An aspartate, exposed on a helix between a valine and an isoleucine, stands out at this site on a nuclear transport factor 2 family protein from a Chloroflexota bacterium. Nearby lie a helical stretch bearing two arginines and a proline-rich loop. The binder is a nanobody, numbered sequentially along its chain. All structures and outcomes here come from computational modelling of the interface, not from measurement.

Target sequence: MDEPAVRSQAQAFCDALAAGDVDRAIEDFSPELRRNIGEVLALLPLPANEVAIDSIDHGGTGYNVILRLAGEVDEVMIQTRWKDRDGRPTIVEASHLSKTERAIPDAEADDEAAADGSA

Starting nanobody: QVQLVETGGGLVQAGGSLRLSCAASGNTFGILLMGWYRQAPGKQRELVAAILSKGTTQYADSVQGRFTISRDNAKNAVYLQMNSLTPEDTAVYFCNAIQSSRGSRYGTVAYWGQGTQVTVSS

Folding the sequences together gives this model.
């Protein structure tokens, strides 16, 4: 598995998210990620208006791919780790790097607990 | 905000069946995924089953073939049919929903129910 292969598969993942095709996007998830699928999806600003590869870096037995996702109310940077699974670049880990801009509070004026970001 | 209410838990004999229901209420627009997690005493919470809005499903290996998740989009409800139950299925079962920013206005948000106890006696 080389960087061009990872870039190609990561681009397909980004394209699926940008098209709103979440069912296709999760095909790139490892079984480990799928067992936590709700938590993984909660990292992503869905729907995403734009999804782009920010960087690709080789490390250890795989690649770290930073994705920039622009949603309707926020922009999120996600670190993903890609490893070869049966000849296919596959996402084995995902974590939140940053989030900018929150939803405008006009819709959620009554929800004081969520504003503290406890989860 | 989305509120999730689970029903259908209880005591059942090994080999028996239960059907869990979870109804979502409040602002339910943009729910992408609904599902079930469970937690037994002294164990980590684990995914049992999830279903996406287009019908894609995911199951834990330990329940594959015994449990079936289904969704009624008109009622904003998800169901878990649990067959061939064993004492190892004893846990609190939690409903979960993931809402898009189109619904939450705060980005993608996870919601959890209060949980319903399932106890399988030998």
């Amino acid at each position: 598995m080389d960087e061009p292969a990872v870039r190609s598969q990561a681009q397909a993942f980004c394209d699926a998210l940008a098209a709103g095709d979440v069912d296709r996007a999760i095909e790139d998830f490892s079984p480990e990620l799928r067992r936590n699928i709700g938590e993984v999806l909660a990292l992503l600003p869905l729907p995403a208006n734009e999804v782009a590869i920010d960087s690709i870096d080789h490390g250890g037995t795989g690649y770290n791919v930073i994705l920039r996702l622009a949603g309707e109310v926020d922009e999120v940077m996600i670190q993903t780790r890609w490893k070869d699974r049966d000849g296919r670049p596959t996402i084995v880990e995902a974590s939140h790097l940053s989030k900018t801009e929150r939803a405008i509070p006009d819709a959620e004026a009554d929800d004081e607990a969520a504003a503290d970001g406890s989860a | 905000q989305v509120q999730l209410v689970e029903t259908g838990g209880g005591l059942v004999q090994a080999g028996g069946s239960l059907r869990l229901s979870c109804a979502a209420s409040g602002n339910t627009f943009g729910i992408l995924l609904m599902g079930w997690y469970r937690q037994a005493p002294g164990k980590q919470r684990e995914l049992v089953a999830a279903i996406l809005s287009k019908g894609t499903t995911q199951y834990a290996d330990s329940v594959q073939g015994r449990f079936t998740i289904s969704r009624d989009n008109a009622k904003n409800a998800v169901y878990l049919q649990m067959n061939s139950l064993t004492p190892e299925d004893t846990a609190v079962y939690f409903c979960n929903a993931i809402q898009s920013s189109r619904g939450s206005r705060y980005g993608t948000v996870a919601y959890w129910g209060q949980g319903t106890q399932v106890t399988v006696s030998s």

In this first working design, the binder's CDR2 lies against target V22, D23, I26 and R34, while CDR3 runs from target G38 past L46 to E72. Mutations always refer to the binder.

## Variant 1: Q58D/T108L

Q58D/T108L is strongly disfavored by the calculation, which cannot place it reliably. Originally, CDR2's Q58 rests on target R34, while CDR3's T108 touches target A42 and hydrogen-bonds to the backbone of L44 and L46. Leucine cannot make those side-chain bonds, but either mutation could be responsible.

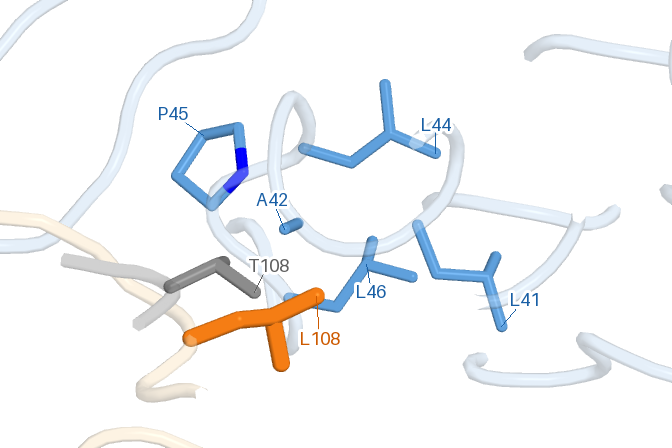
T108L near target L41, A42 and L46, with the old side chain gray, the new one orange and the target's residues blue. These views use one predicted model apiece and draw its polar contacts as dashes; the text follows the consensus of the predictions, so the two can differ.

## Variant 2: R102Y/T108W

R102Y/T108W scores far below the starting design, with no dependable pose. In CDR3, R102 normally lies against target P47 and forms a salt bridge with E72. Tyrosine gives up that charge, and tryptophan may be too bulky for threonine's place.

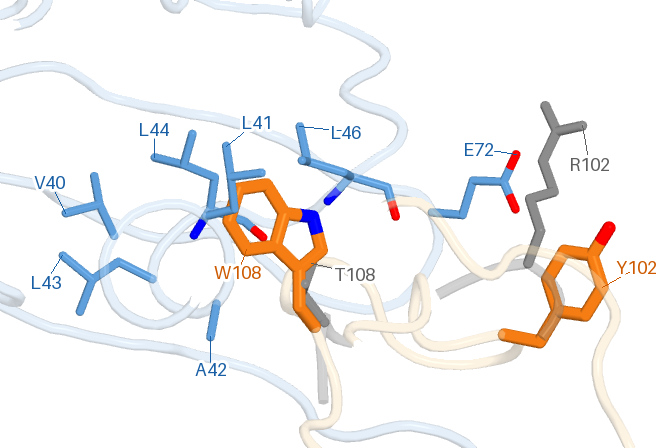
T108W and R102Y overlaid on the earlier pose, with target L41, A42, L46 and E72.

## Variant 3: K54L/T108R

By the model, K54L/T108R is much less likely to bind, and its placement is uncertain. CDR2 loses a lysine lying against the acidic target D23, while position 108 puts a long, charged side chain near a mostly nonpolar surface. Both are plausible liabilities.

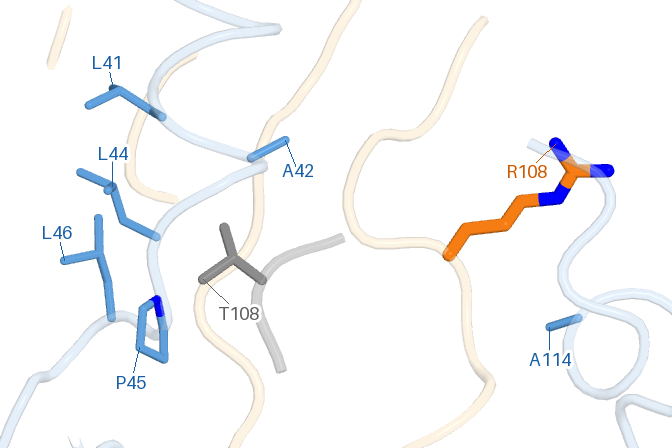
T108R overlaid on the earlier pose, near target L41, A42 and L46.

## Variant 4: Q58I/S100A

Q58I/S100A is predicted to stabilize the complex greatly and becomes the working design. Where glutamine meets only target R34, isoleucine also reaches I26 and I37, a hydrophobic patch that should suit it. In CDR3, A100 settles against target L46, which serine only grazed.

The pose shifts too. Binder K54 reaches target D21, G55 bonds through its backbone to D23, and T56 meets I26, although T108 loses its bonds to L44 and L46. The gain cannot be assigned to one mutation.

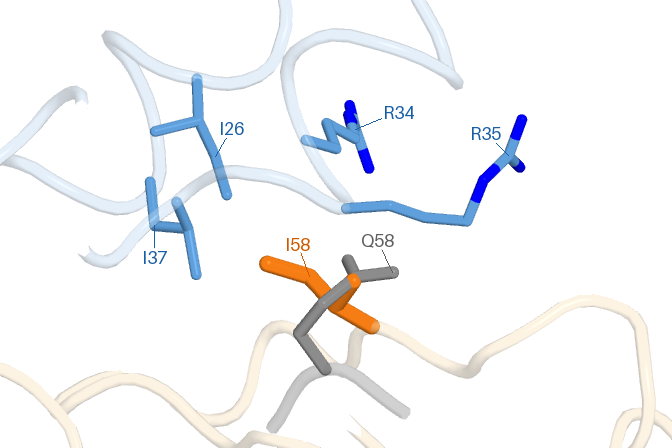
Q58I with target I26, R34 and I37.

## Variant 5: L52I/I58E

L52I/I58E falls far below the working design. In CDR2, I52 keeps leucine's contacts with target V22, D23 and I26. E58 forms a salt bridge with target R34 but leaves I26 and I37, suggesting that the charge pair is a poor trade for hydrophobic packing. Binder I98 also loses target L41.

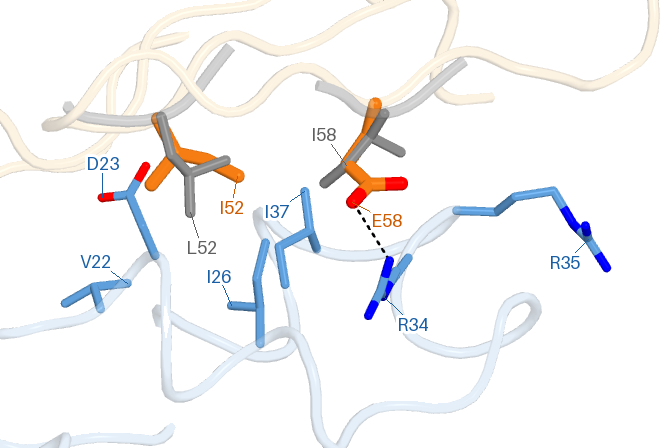
L52I and I58E with target V22, D23, I26, R34 and I37.

## Variant 6: S53G/T56Y

The calculation strongly disfavors S53G/T56Y. Tyrosine adds contact with target E27 and a hydrogen bond to R34, but both CDR2 positions now bond to target D23 only through their backbones. The small hydroxyl side chains around that carboxylate may be worth more than the added reach.

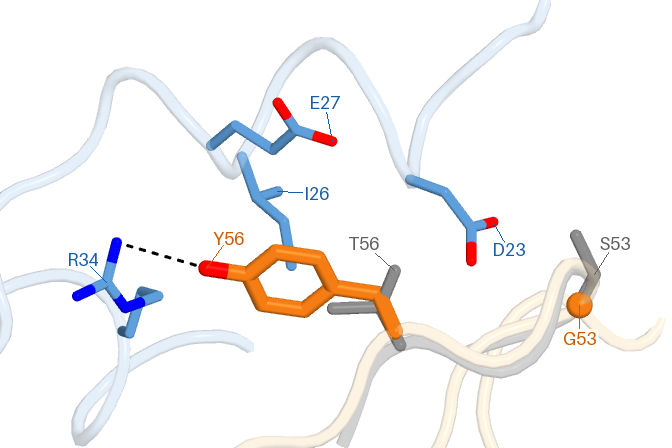
T56Y and S53G with target D23, I26, E27 and R34.

## Variant 7: I58L/Y106S

I58L/Y106S is predicted to destabilize the complex. In CDR3, serine replaces a barely engaged tyrosine, touching target P45 and hydrogen-bonding to D74. However, L58 loses target I37, and in the shifted pose binder R105 loses its salt bridge to target E101. These losses may outweigh the new bond.

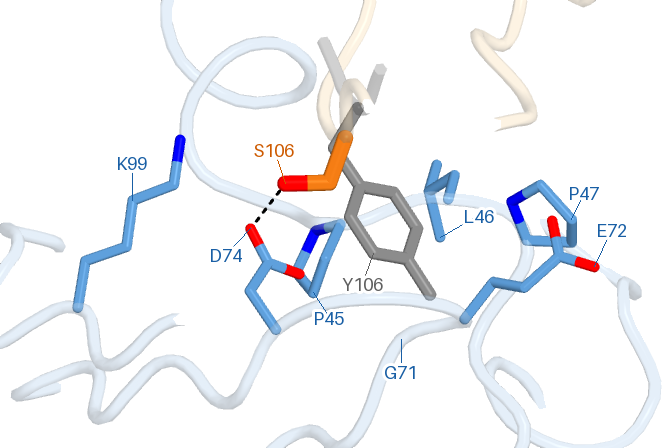
Y106S with target P45, L46 and D74.

## Variant 8: Y106R/T108V

Y106R/T108V is predicted to be advantageous, and both mutations carry forward. T108, by now hydrogen-bonded to the backbone of target L41, gives way to a similarly sized valine that packs against L46. Like tyrosine before it, R106 hardly meets the target, just brushing V73. Valine offers the clearer explanation, though arginine's charge could help near this acidic protein.

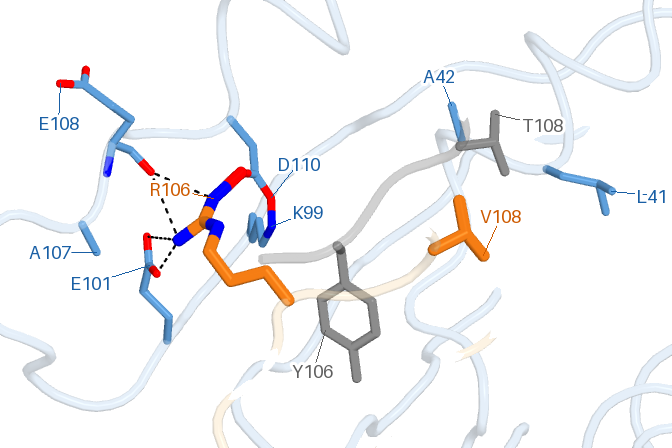
Y106R and T108V with target L41, A42, E101, E108 and D110.

## Variant 9: K54A/I58Q

K54A/I58Q is much less likely to bind, by the model, and finds no convincing pose. Alanine removes K54's salt bridge with target D21, and glutamine replaces the isoleucine covering I26 and I37. Since the starting design docks with Q58, the lysine may matter in its own right.

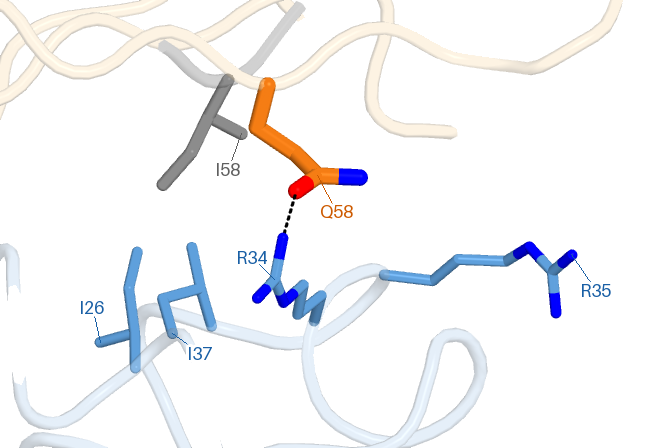
I58Q with target I26, R34 and I37.

## Variant 10: G55N/V108I

G55N/V108I scores below the working design. N55 retains glycine's backbone bond to target D23 and adds nothing. I108 lies against target L41 and A42 instead of L46, so even one extra carbon may spoil the fit, though asparagine could also strain the CDR2 turn.

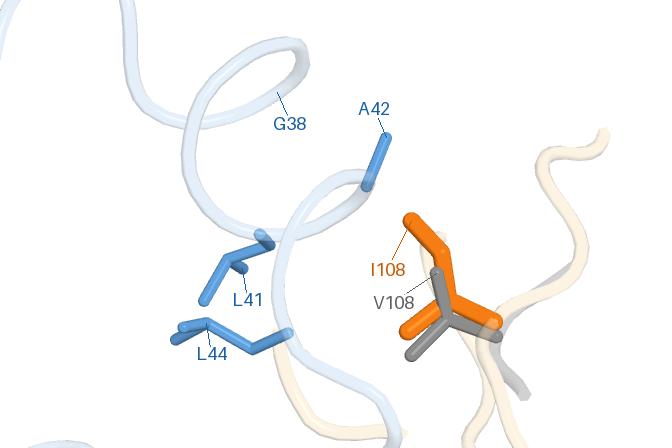
V108I near target L41 and A42, with the old binder overlaid on the new pose.

## Variant 11: L52V/I58E

L52V/I58E is predicted to be very damaging. The shorter V52 no longer reaches target I26, and E58 again trades I26 and I37 for a salt bridge with R34. The pose shifts, with gains and losses elsewhere, but uncovering I26 from both sides seems the likeliest cost.

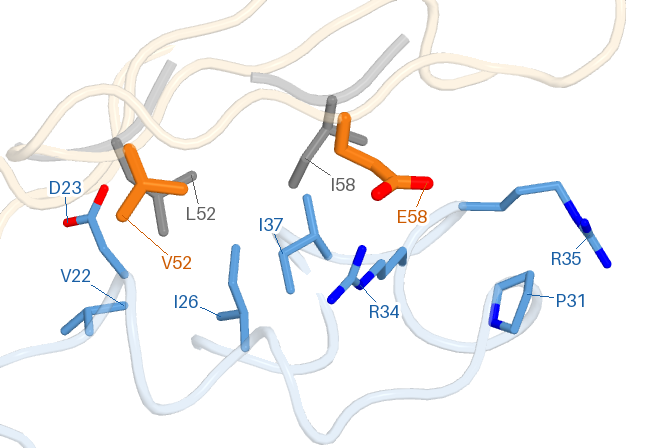
I58E and L52V with target V22, D23, I26, R34 and I37.

## Variant 12: L52I/S104D

The calculation disfavors L52I/S104D. I52 keeps the same partners, and CDR3's position 104 only skims target V73 with either side chain, so the direct contacts explain little. Elsewhere, binder S101 gains a bond to the backbone of target L46, while binder L32, S53 and R102 lose contacts with target V22, D23 and P47, respectively.

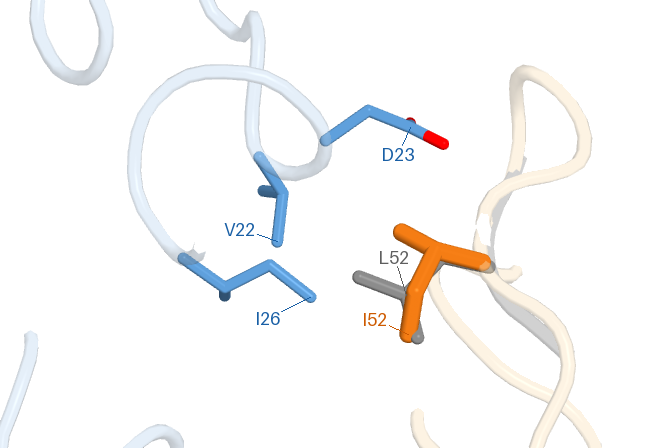
L52I with target V22, D23 and I26.

## Variant 13: K54D/A100S

K54D/A100S scores far below the working design and cannot be docked with confidence. Aspartate puts a negative charge beside target D21 and D23, where repulsion is likely. Serine also returns a polar group to the position facing target L46.

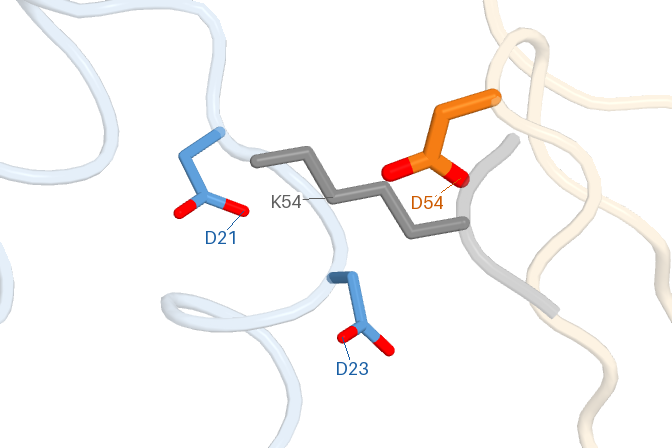
K54D with target D21 and D23.

## Variant 14: I58L/R106S

With I58L/R106S, the model makes binding less likely. This time L58 keeps target I26, R34 and I37, and S106 gains hydrogen bonds to target D74 and K99, although binder T56 loses target I26. The contacts do not clearly explain the decline; leucine's shape or the lost positive charge could contribute.

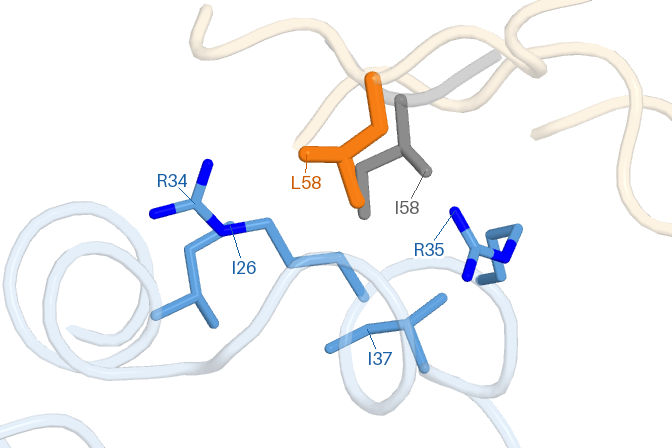
I58L with target I26, R34 and I37.

## Variant 15: L52Y/V108A

L52Y/V108A is predicted to destabilize the complex severely, leaving no trustworthy pose. Tyrosine may crowd the space leucine fills against target V22, D23 and I26, while alanine may be too short to reach L46.

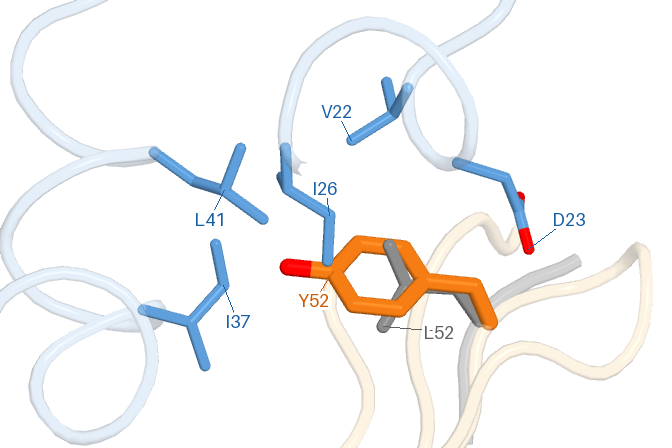
L52Y overlaid on the earlier pose, with target V22, D23 and I26.

## What the target wants

The best design is variant 8, carrying Q58I/S100A/Y106R/T108V. It scores far above the start, with a confidently predicted interface.

Final nanobody: QVQLVETGGGLVQAGGSLRLSCAASGNTFGILLMGWYRQAPGKQRELVAAILSKGTTIYADSVQGRFTISRDNAKNAVYLQMNSLTPEDTAVYFCNAIQASRGSRRGVVAYWGQGTQVTVSS

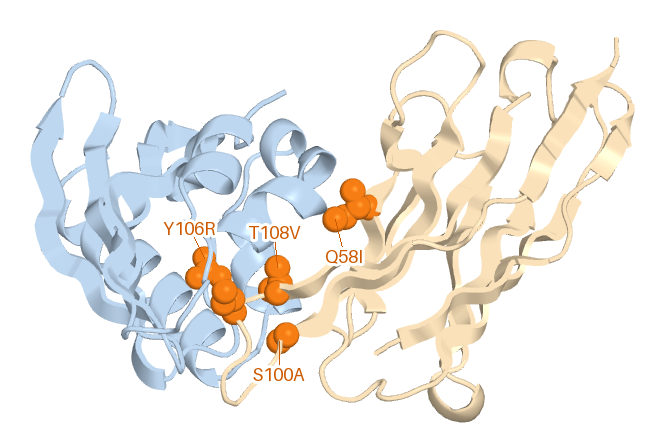
The final complex, with the target pale blue, the binder pale orange and side chains that differ from the start as orange spheres.

The predictions favor a binder that surrounds target D23 with hydrogen bonds and covers the neighboring hydrophobic surface. In CDR2, that means small hydroxyl side chains at 53 and 56, glycine at 55, and lysine at 54 to pair with target D21. Leucine at 52 and isoleucine at 58 cover target V22, I26 and I37.

In CDR3, compact nonpolar residues, A100 and V108, suit target L46, while binder R102 pairs with target E72. Binder R106 is retained without a clear interface role.

The calculations argue against removing the positive charge at 54, putting an acid at 58 despite nearby target R34, or changing side-chain size at 52 or 108. Because mutations always come in pairs here, each of these preferences remains an inference.